# Designing a minibinder against a bacterial DUF4440 domain-containing protein

Our target is a bacterial DUF4440 domain-containing protein: MEELHEVAAALRAREPLFHREAFGLTREYHERMTESDFWEVGASGRRYSREYIIESLEKRYASLIRTTWYIEDFQCREIAEQNYLVTYTLFQGERLSRRSTIWRRSGSDWKVVYHQGTLVE

We start from this 94-residue minibinder: SGKDVTIEEVKAVLRAAQAALDEFESAVRDEGVKPDKELRKAWAKLLGKGQKLEGYLEDEIIFKKKQKEVKALFKIVKKAIKKLKKLIKEAKKR

This is the structural model for those sequences.
Amino acid sequence: MEELHEVAAALRAREPLFHREAFGLTREYHERMTESDFWEVGASGRRYSREYIIESLEKRYASLIRTTWYIEDFQCREIAEQNYLVTYTLFQGERLSRRSTIWRRSGSDWKVVYHQGTLVE
Amino acid sequence: SGKDVTIEEVKAVLRAAQAALDEFESAVRDEGVKPDKELRKAWAKLLGKGQKLEGYLEDEIIFKKKQKEVKALFKIVKKAIKKLKKLIKEAKKR
Repeated sequence: MEELHEVAAALRAREPLFHREAFGLTREYHERMTESDFWEVGASGRRYSREYIIESLEKRYASLIRTTWYIEDFQCREIAEQNYLVTYTLFQGERLSRRSTIWRRSGSDWKVVYHQGTLVE
Repeated sequence: SGKDVTIEEVKAVLRAAQAALDEFESAVRDEGVKPDKELRKAWAKLLGKGQKLEGYLEDEIIFKKKQKEVKALFKIVKKAIKKLKKLIKEAKKR
């Protein structure tokens, strides 16, 4: 049985969601890491589909100035068998948001079930 | 010359900007630096101004037409790189 601290380390390496170049810059990777019914709510409150997010990521990685970020208050909790809630605060330049991601262990892979951001004043 | 800024000069400063932004990420993620308000503002400024300057590379006609704005932003980005790197160095000493 994998200990929670090992799970937390693996998921910290994958967060913030879709900003980890080491895990993939391709459509194939992003399709593999998301459930087929994945969706998210952006920090603005808008809902985004899986396909829209994947297409947006492909465009982002072409820039000379890529968005840099850092996180604080990373927490990982098991909420059901093989399902984990990750929460953290994300700084993206002037933008500050609280993030939550539901991750599901799928064999040797990790898949995102849901992600939501909320802007902080 | 001191007249116009070339596309290649802008690309070079953007690579330097990205390197400084990467240095900030490493300091915070790998070396335990907790950014104070001043360091965070310097980081945000370089990121925002760098992205704006990069936007001028999308259309060569606009780049040449808007040289006054490009030159001003180019200078701002260069100063922002220096300030961020200085503040990172100071933060690592604390």

Every structure and binding effect here is predicted by computation, and none is an experimental measurement.

## 1. Valine at position 40

We begin in the binder's second helix, with valine in place of Arg40. The variant ranks far lower than the parent sequence. Arginine rests against the target's Phe91, whereas with valine the binder has no reliably predicted position. Perhaps a short, branched side chain cannot reach that ring.

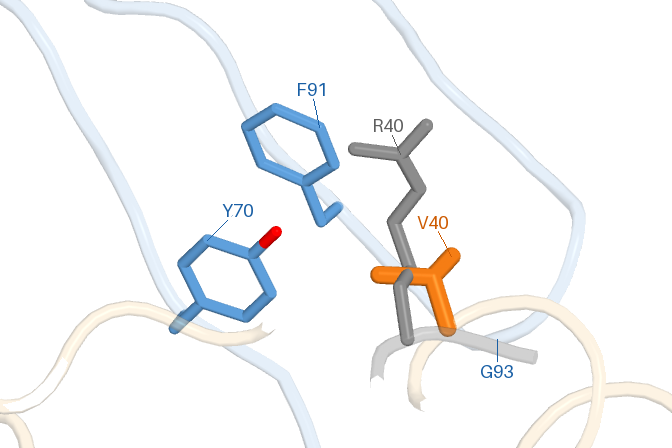
Valine in place of Arg40, overlaid on the parent's pose, with the old side chain gray, the new one orange, and target Tyr70, Phe91 and Gly93 blue. Each close-up shows one of several predicted models, with close polar atoms joined by dashes; a bond that most other predictions lack is treated as absent in the text.

## 2. Tryptophan at position 40

Now we try tryptophan in place of Arg40. Predicted binding is much weaker, and the docking is again uncertain. So bulk does not substitute for arginine beside the target's Phe91. Its flexibility or charge may matter, though that contact alone hardly explains so large a drop.

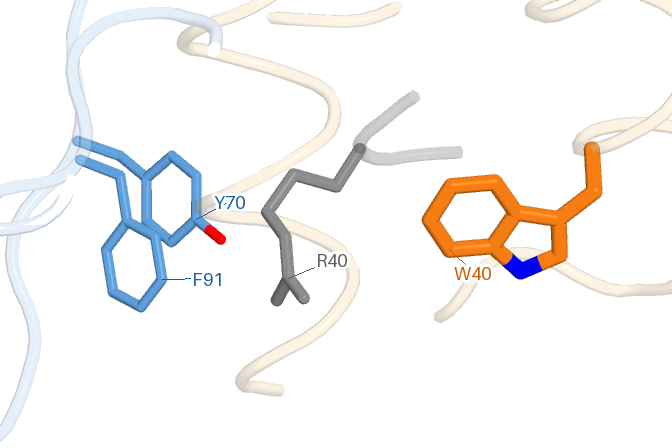
Tryptophan in place of Arg40, overlaid on the parent's pose, with target Tyr70 and Phe91.

## 3. Lysine at position 54

Further along that helix, lysine in place of Glu54 ranks lower. Glutamate lies against the target's Ser63 and Leu64 and hydrogen-bonds to the backbone of Leu64 and Ile65. Lysine yields no dependable model of the complex, plausibly because its side chain cannot accept hydrogen bonds from that loop.

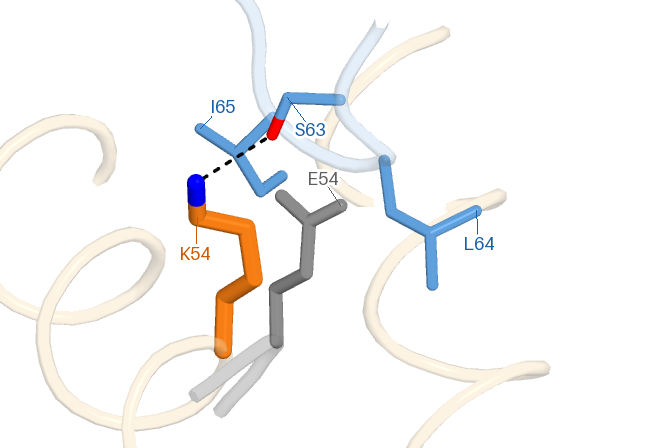
Lysine in place of Glu54, with target Ser63, Leu64 and Ile65.

## 4. Methionine at position 14

In the binder's first helix, methionine in place of Leu14 weakens predicted binding. Leucine makes hydrophobic contact with the target's Leu64 and Ile65. Methionine is also hydrophobic, yet leaves the binder's placement unsettled, which suggests that leucine's branched shape matters.

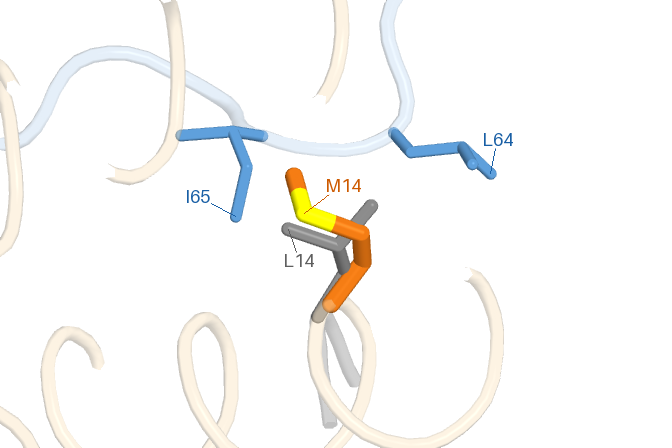
Methionine in place of Leu14, with target Leu64 and Ile65.

## 5. Lysine at position 21

With lysine in place of the binder's Leu21, the variant ranks much lower. Leucine sits against the target's Thr68, and lysine gives no trustworthy arrangement of the two proteins. A likely reason is the cost of bringing a charge into a closely packed spot.

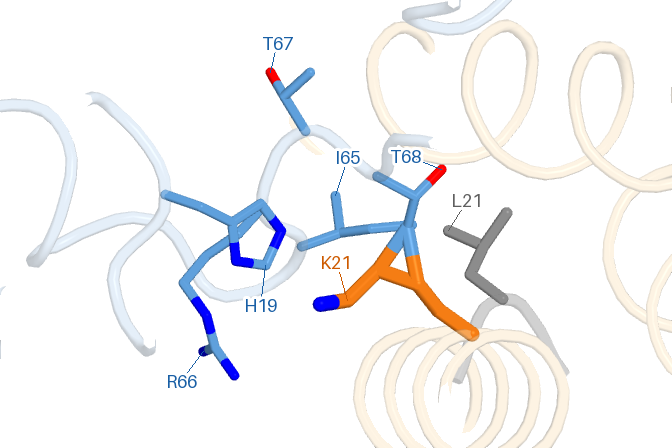
Lysine in place of Leu21, with target His19, Ile65, Arg66, Thr67 and Thr68.

## 6. Methionine at position 44

Back on the second helix, methionine in place of Ala44 ranks lower. Both side chains touch the target's Gly93 and Glu94, so the extra length finds no new partner. We might infer that space is tight against this loop.

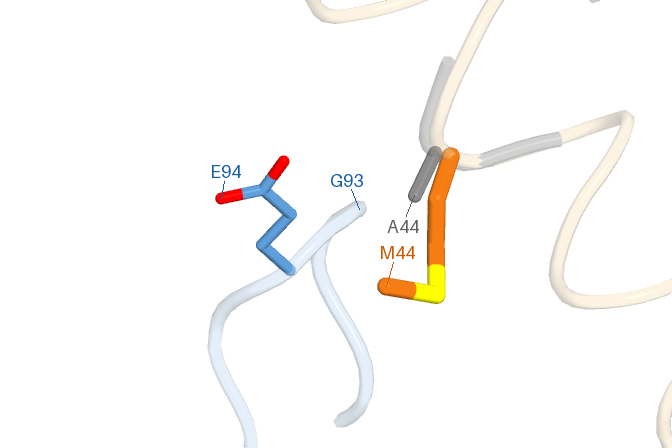
Methionine in place of Ala44, with target Gly93 and Glu94.

## 7. Glutamine at position 54

Next comes glutamine in place of the binder's Glu54, and predicted binding is essentially unchanged. Glutamine keeps the backbone hydrogen bonds to the target's Leu64 and Ile65, adds one to Ser63, and also leans on Ile65. Elsewhere, the binder's Glu25 gains a salt bridge to the target's Arg66.

Accepting hydrogen bonds seems to matter more at position 54 than carrying a negative charge. With no overall gain, though, we keep the parent sequence.

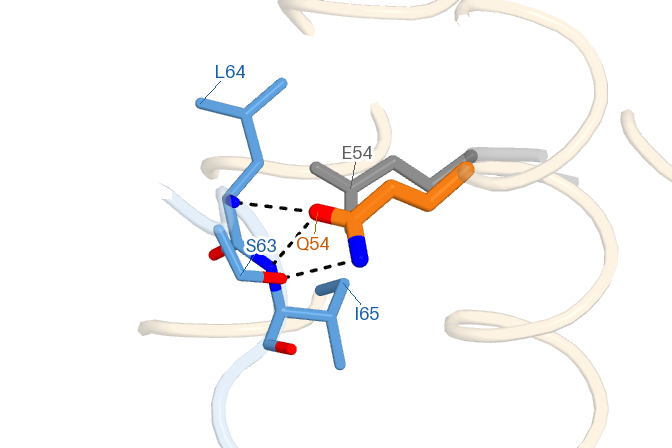
Glutamine in place of Glu54, with target Ser63, Leu64 and Ile65.

## 8. Tyrosine at position 18

What about tyrosine in place of Gln18, on the first helix? It ranks far lower. Glutamine touches the target's Ile65 and Arg66 and hydrogen-bonds to the Arg66 backbone. With tyrosine the binding geometry is unresolved, and the rigid ring probably cannot reproduce that close polar fit.

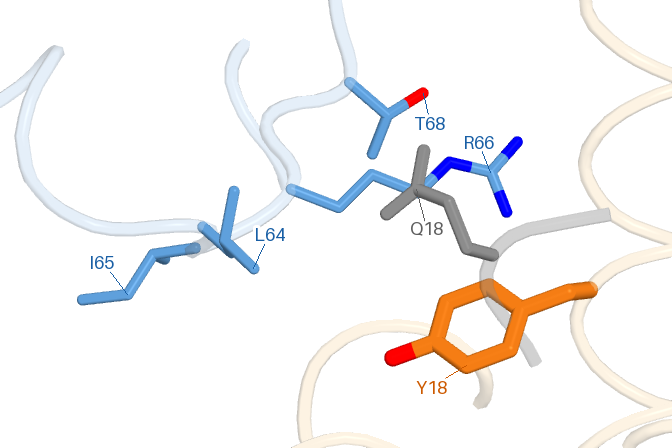
Tyrosine in place of Gln18, with target Leu64, Ile65, Arg66 and Thr68.

## 9. Glycine at position 51

Predicted binding is weaker with glycine in place of the binder's Gln51. Glutamine lies against the target's Ile65 and hydrogen-bonds to Thr67, while the glycine variant cannot be placed with confidence. Glycine has no side chain for either job and may also loosen the second helix.

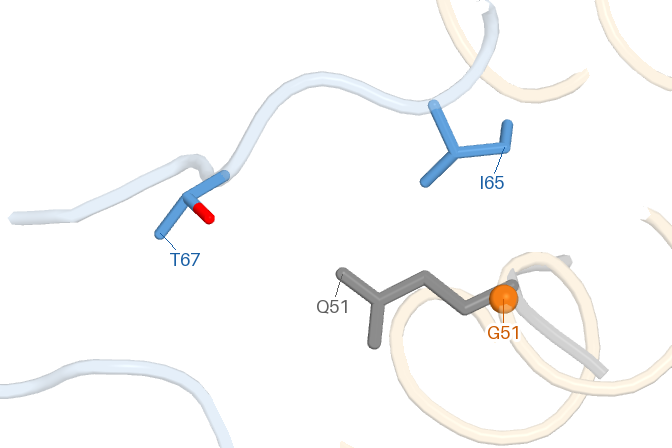
Glycine in place of Gln51, with target Ile65 and Thr67.

## 10. Histidine at position 14

Histidine in place of the binder's Leu14 ranks lower. Leucine's fit against the target's Leu64 and Ile65 gives way to an uncertain complex. As with methionine, the shape may be unsuitable, and a polar ring is also a poor match for these hydrophobic neighbors.

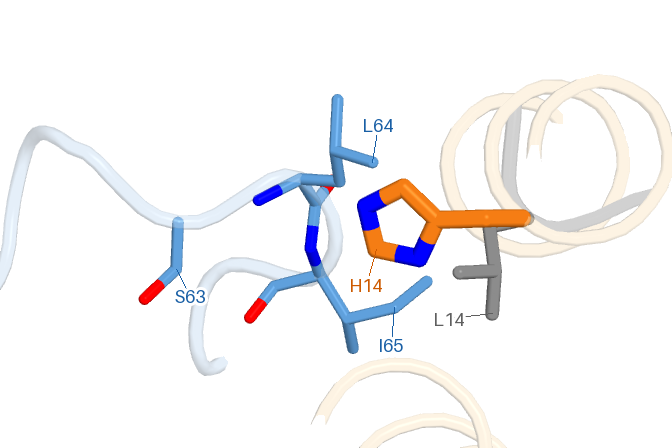
Histidine in place of Leu14, overlaid on the parent's pose, with target Ser63, Leu64 and Ile65.

## 11. Arginine at position 44

Arginine in place of the binder's Ala44 weakens predicted binding. You might expect it to pair with the target's Glu94, which alanine touches along with Gly93, but no reliable docking emerges. Crowding is again a reasonable guess.

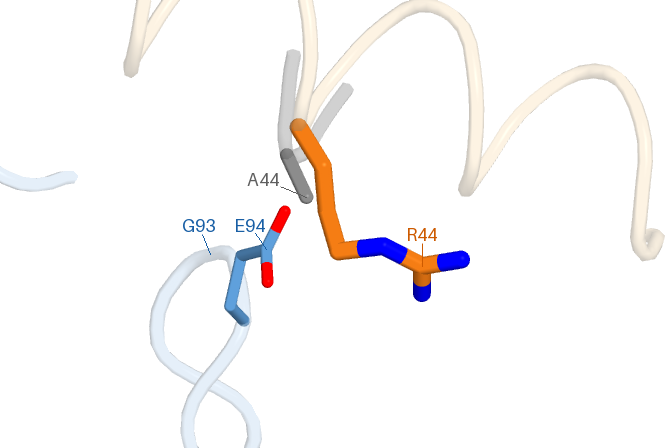
Arginine in place of Ala44, with target Gly93 and Glu94.

## 12. Glutamine at position 25

On the first helix, glutamine in place of Glu25 ranks higher. Glutamate touches the target's Thr68 and hydrogen-bonds to the backbone of Trp69. Glutamine keeps those contacts, settles against Trp69 and forms a further hydrogen bond with it.

An amide can donate as well as accept hydrogen bonds, and is easier to bury than a charge, which may explain the gain. This variant becomes the parent sequence.

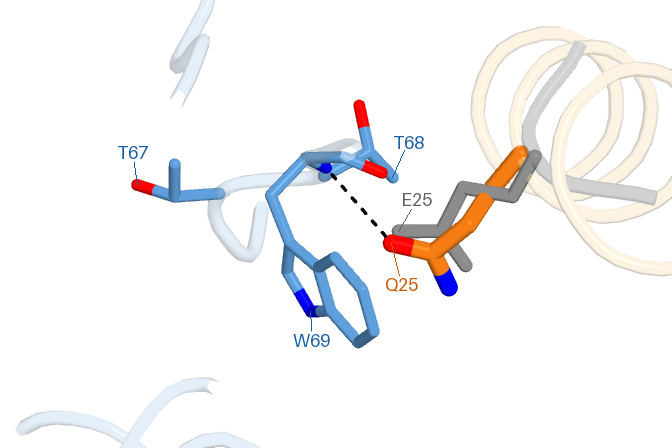
Glutamine in place of Glu25, with target Thr67, Thr68 and Trp69.

## 13. Leucine at position 44

Leucine in place of the binder's Ala44 ranks below the new parent sequence. It meets the same target residues, Gly93 and Glu94. Elsewhere, the binder's Gln51 picks up a hydrogen bond to the target's Thr67, while the binder's Arg29 loses touch with Trp69. The added bulk may be nudging the binder out of position.

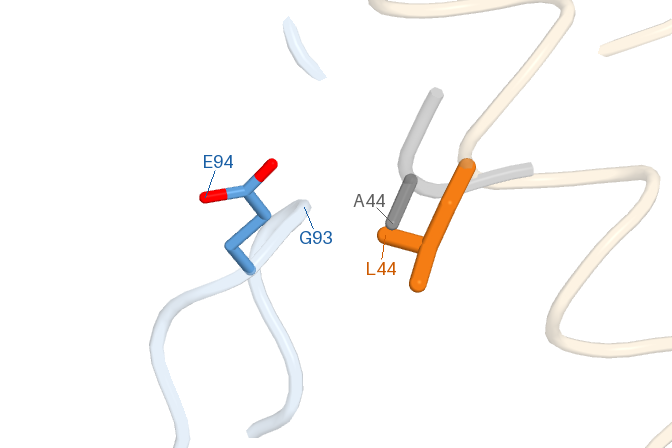
Leucine in place of Ala44, with target Gly93 and Glu94.

## 14. Valine at position 43

Next door, valine in place of Trp43 gives weaker predicted binding. Tryptophan hydrogen-bonds to the target's Thr68 and spreads across Thr68, Trp69, Tyr70, Phe91, Gln92 and Gly93. Valine only grazes Thr68 and Gly93.

The binder's Gln18 also loses contact with the target's Ile65, and its Gln25 loses a hydrogen bond to Trp69. The large ring therefore seems to steady the wider interface.

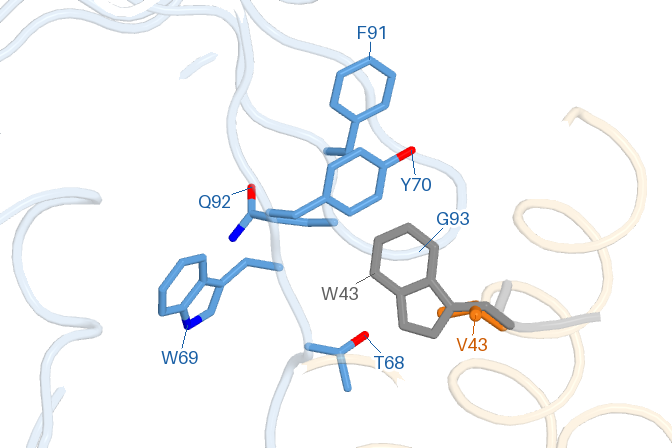
Valine in place of Trp43, with target Thr68, Trp69, Tyr70, Phe91, Gln92 and Gly93.

## 15. Glutamine at position 29

With glutamine in place of Arg29, on the first helix, predicted binding is much stronger. Arginine rests on the target's Trp69 but brings its positive charge close to the target's Arg20. Glutamine keeps the Trp69 contact, adds Tyr70 and hydrogen-bonds to the backbone of Ile71.

Relief from repulsion and the new contacts probably both help. We carry Gln29 forward alongside Gln25 in the parent sequence.

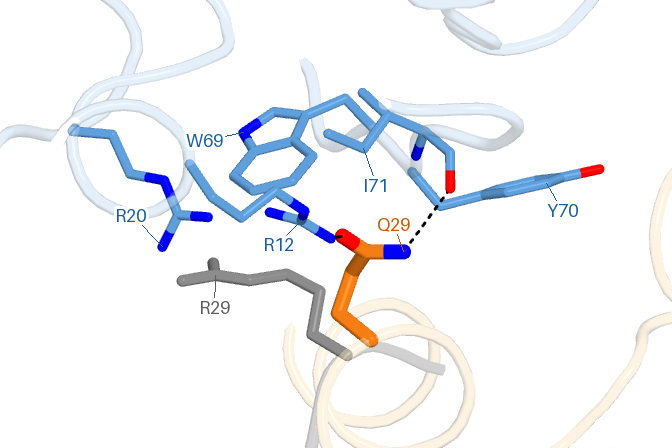
Glutamine in place of Arg29, with target Arg12, Arg20, Trp69, Tyr70 and Ile71.

## 16. Glutamine at position 47

On the second helix, glutamine in place of Leu47 ranks lower. Like leucine, it touches the target's Thr67, and it adds hydrogen bonds to the backbone and side chain of Thr68. Contacts alone do not explain the drop. Possibly those bonds fail to repay the cost of pulling an amide out of water.

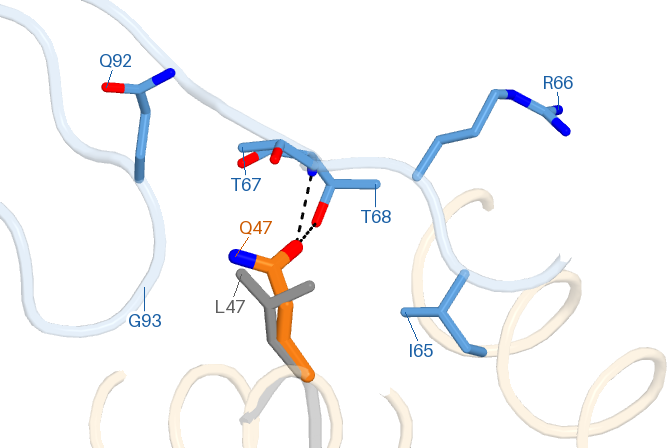
Glutamine in place of Leu47, with target residues including Thr67, Thr68, Gln92 and Gly93.

## 17. Methionine at position 35

In the loop between the binder's first and second helices, methionine in place of Pro35 weakens predicted binding. Either residue touches the target's Tyr70, but the binder's Phe24 and Gln29 now lose that ring, and its Gln25 loses a hydrogen bond to Trp69.

The binder's Leu21 and Arg40 gain contacts with the target's Ile65 and Phe91, respectively, without making up the difference. Proline's rigidity may keep its neighbors aligned.

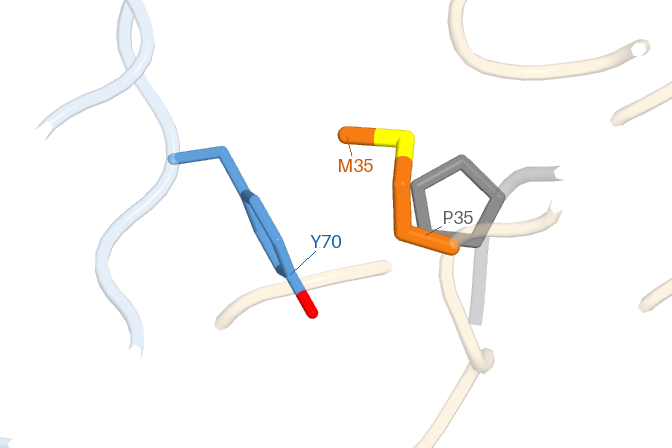
Methionine in place of Pro35, with target Tyr70.

## 18. Arginine at position 44

We revisit arginine in place of the binder's Ala44, now with Gln25 and Gln29 present. The variant ranks lower. This time arginine is modelled against the target's Gly93 and Glu94, just as alanine is, but forms no salt bridge. That fits our inference that a small residue suits this spot.

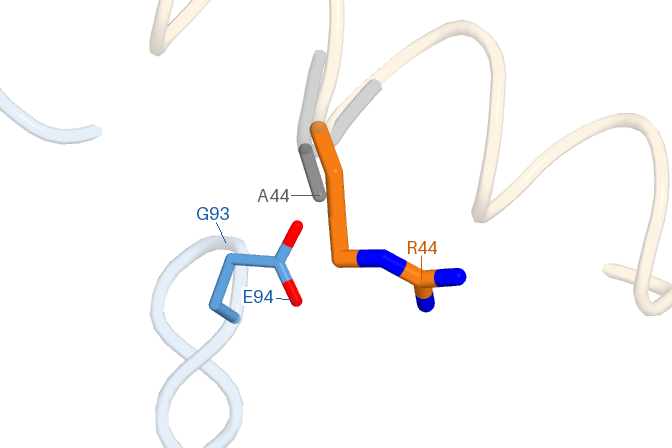
Arginine in place of Ala44, with target Gly93 and Glu94.

## 19. Valine at position 54

Valine in place of the binder's Glu54 ranks far lower. It touches only the target's Ile65, giving up Ser63, Leu64 and the backbone hydrogen bonds. The binder's Leu21 gains contact with Ile65, but its Gln29 loses the hydrogen bond to the target's Ile71. Taken with lysine and glutamine, this points to a need for a hydrogen-bond acceptor.

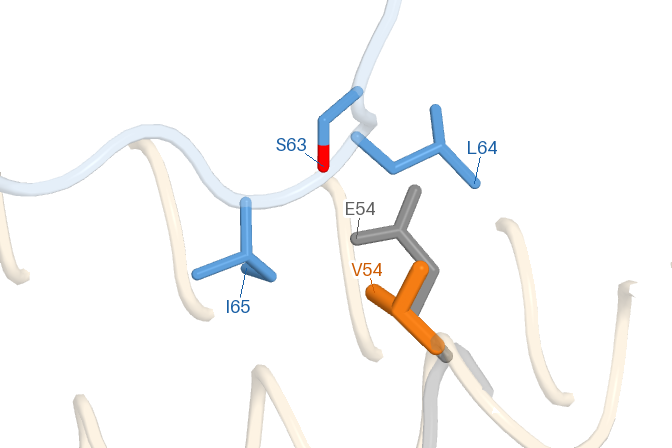
Valine in place of Glu54, with target Ser63, Leu64 and Ile65.

## What this target wants from a binder

The best design has glutamine in place of both Glu25 and Arg29. It ranks far higher than the starting design, and its interface is predicted with confidence.

Here is its sequence: SGKDVTIEEVKAVLRAAQAALDEFQSAVQDEGVKPDKELRKAWAKLLGKGQKLEGYLEDEIIFKKKQKEVKALFKIVKKAIKKLKKLIKEAKKR

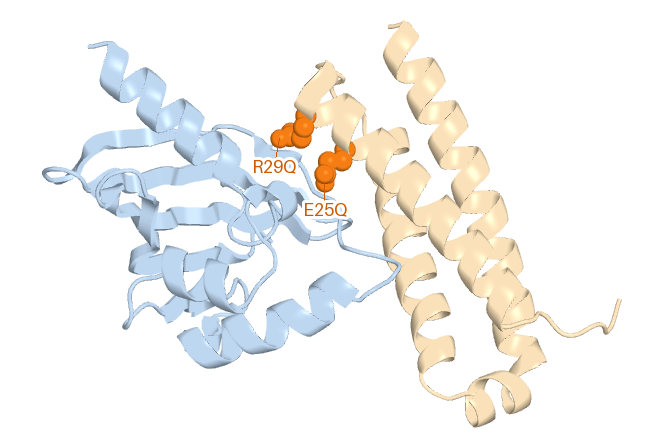
The final complex, with the target pale blue, the binder pale orange, and the replaced side chains, Gln25 and Gln29, as orange spheres.

The predictions favor a binder that follows the target from Ser63 to Ile71, offering hydrogen bonds to its backbone. On the binder, that means glutamine at 18, 25 and 29, glutamine at 51 for the target's Thr67, and an acceptor such as glutamate or glutamine at 54.

They also favor hydrophobic packing. The binder's Trp43 bridges this stretch and the target's Phe91 to Gly93, while leucines at 14, 21 and 47 meet Leu64, Ile65, Thr67 and Thr68. The binder's Pro35 lies against the target's Tyr70, together with Phe24 and Val28, which were never varied. Arginine is preferred at binder position 40, although its Phe91 contact is absent from the final model.

What the predictions discourage is positive charge near the target's Arg20, bulk in place of the binder's small Ala44, and polar replacements for those leucines, even when they bring extra hydrogen bonds.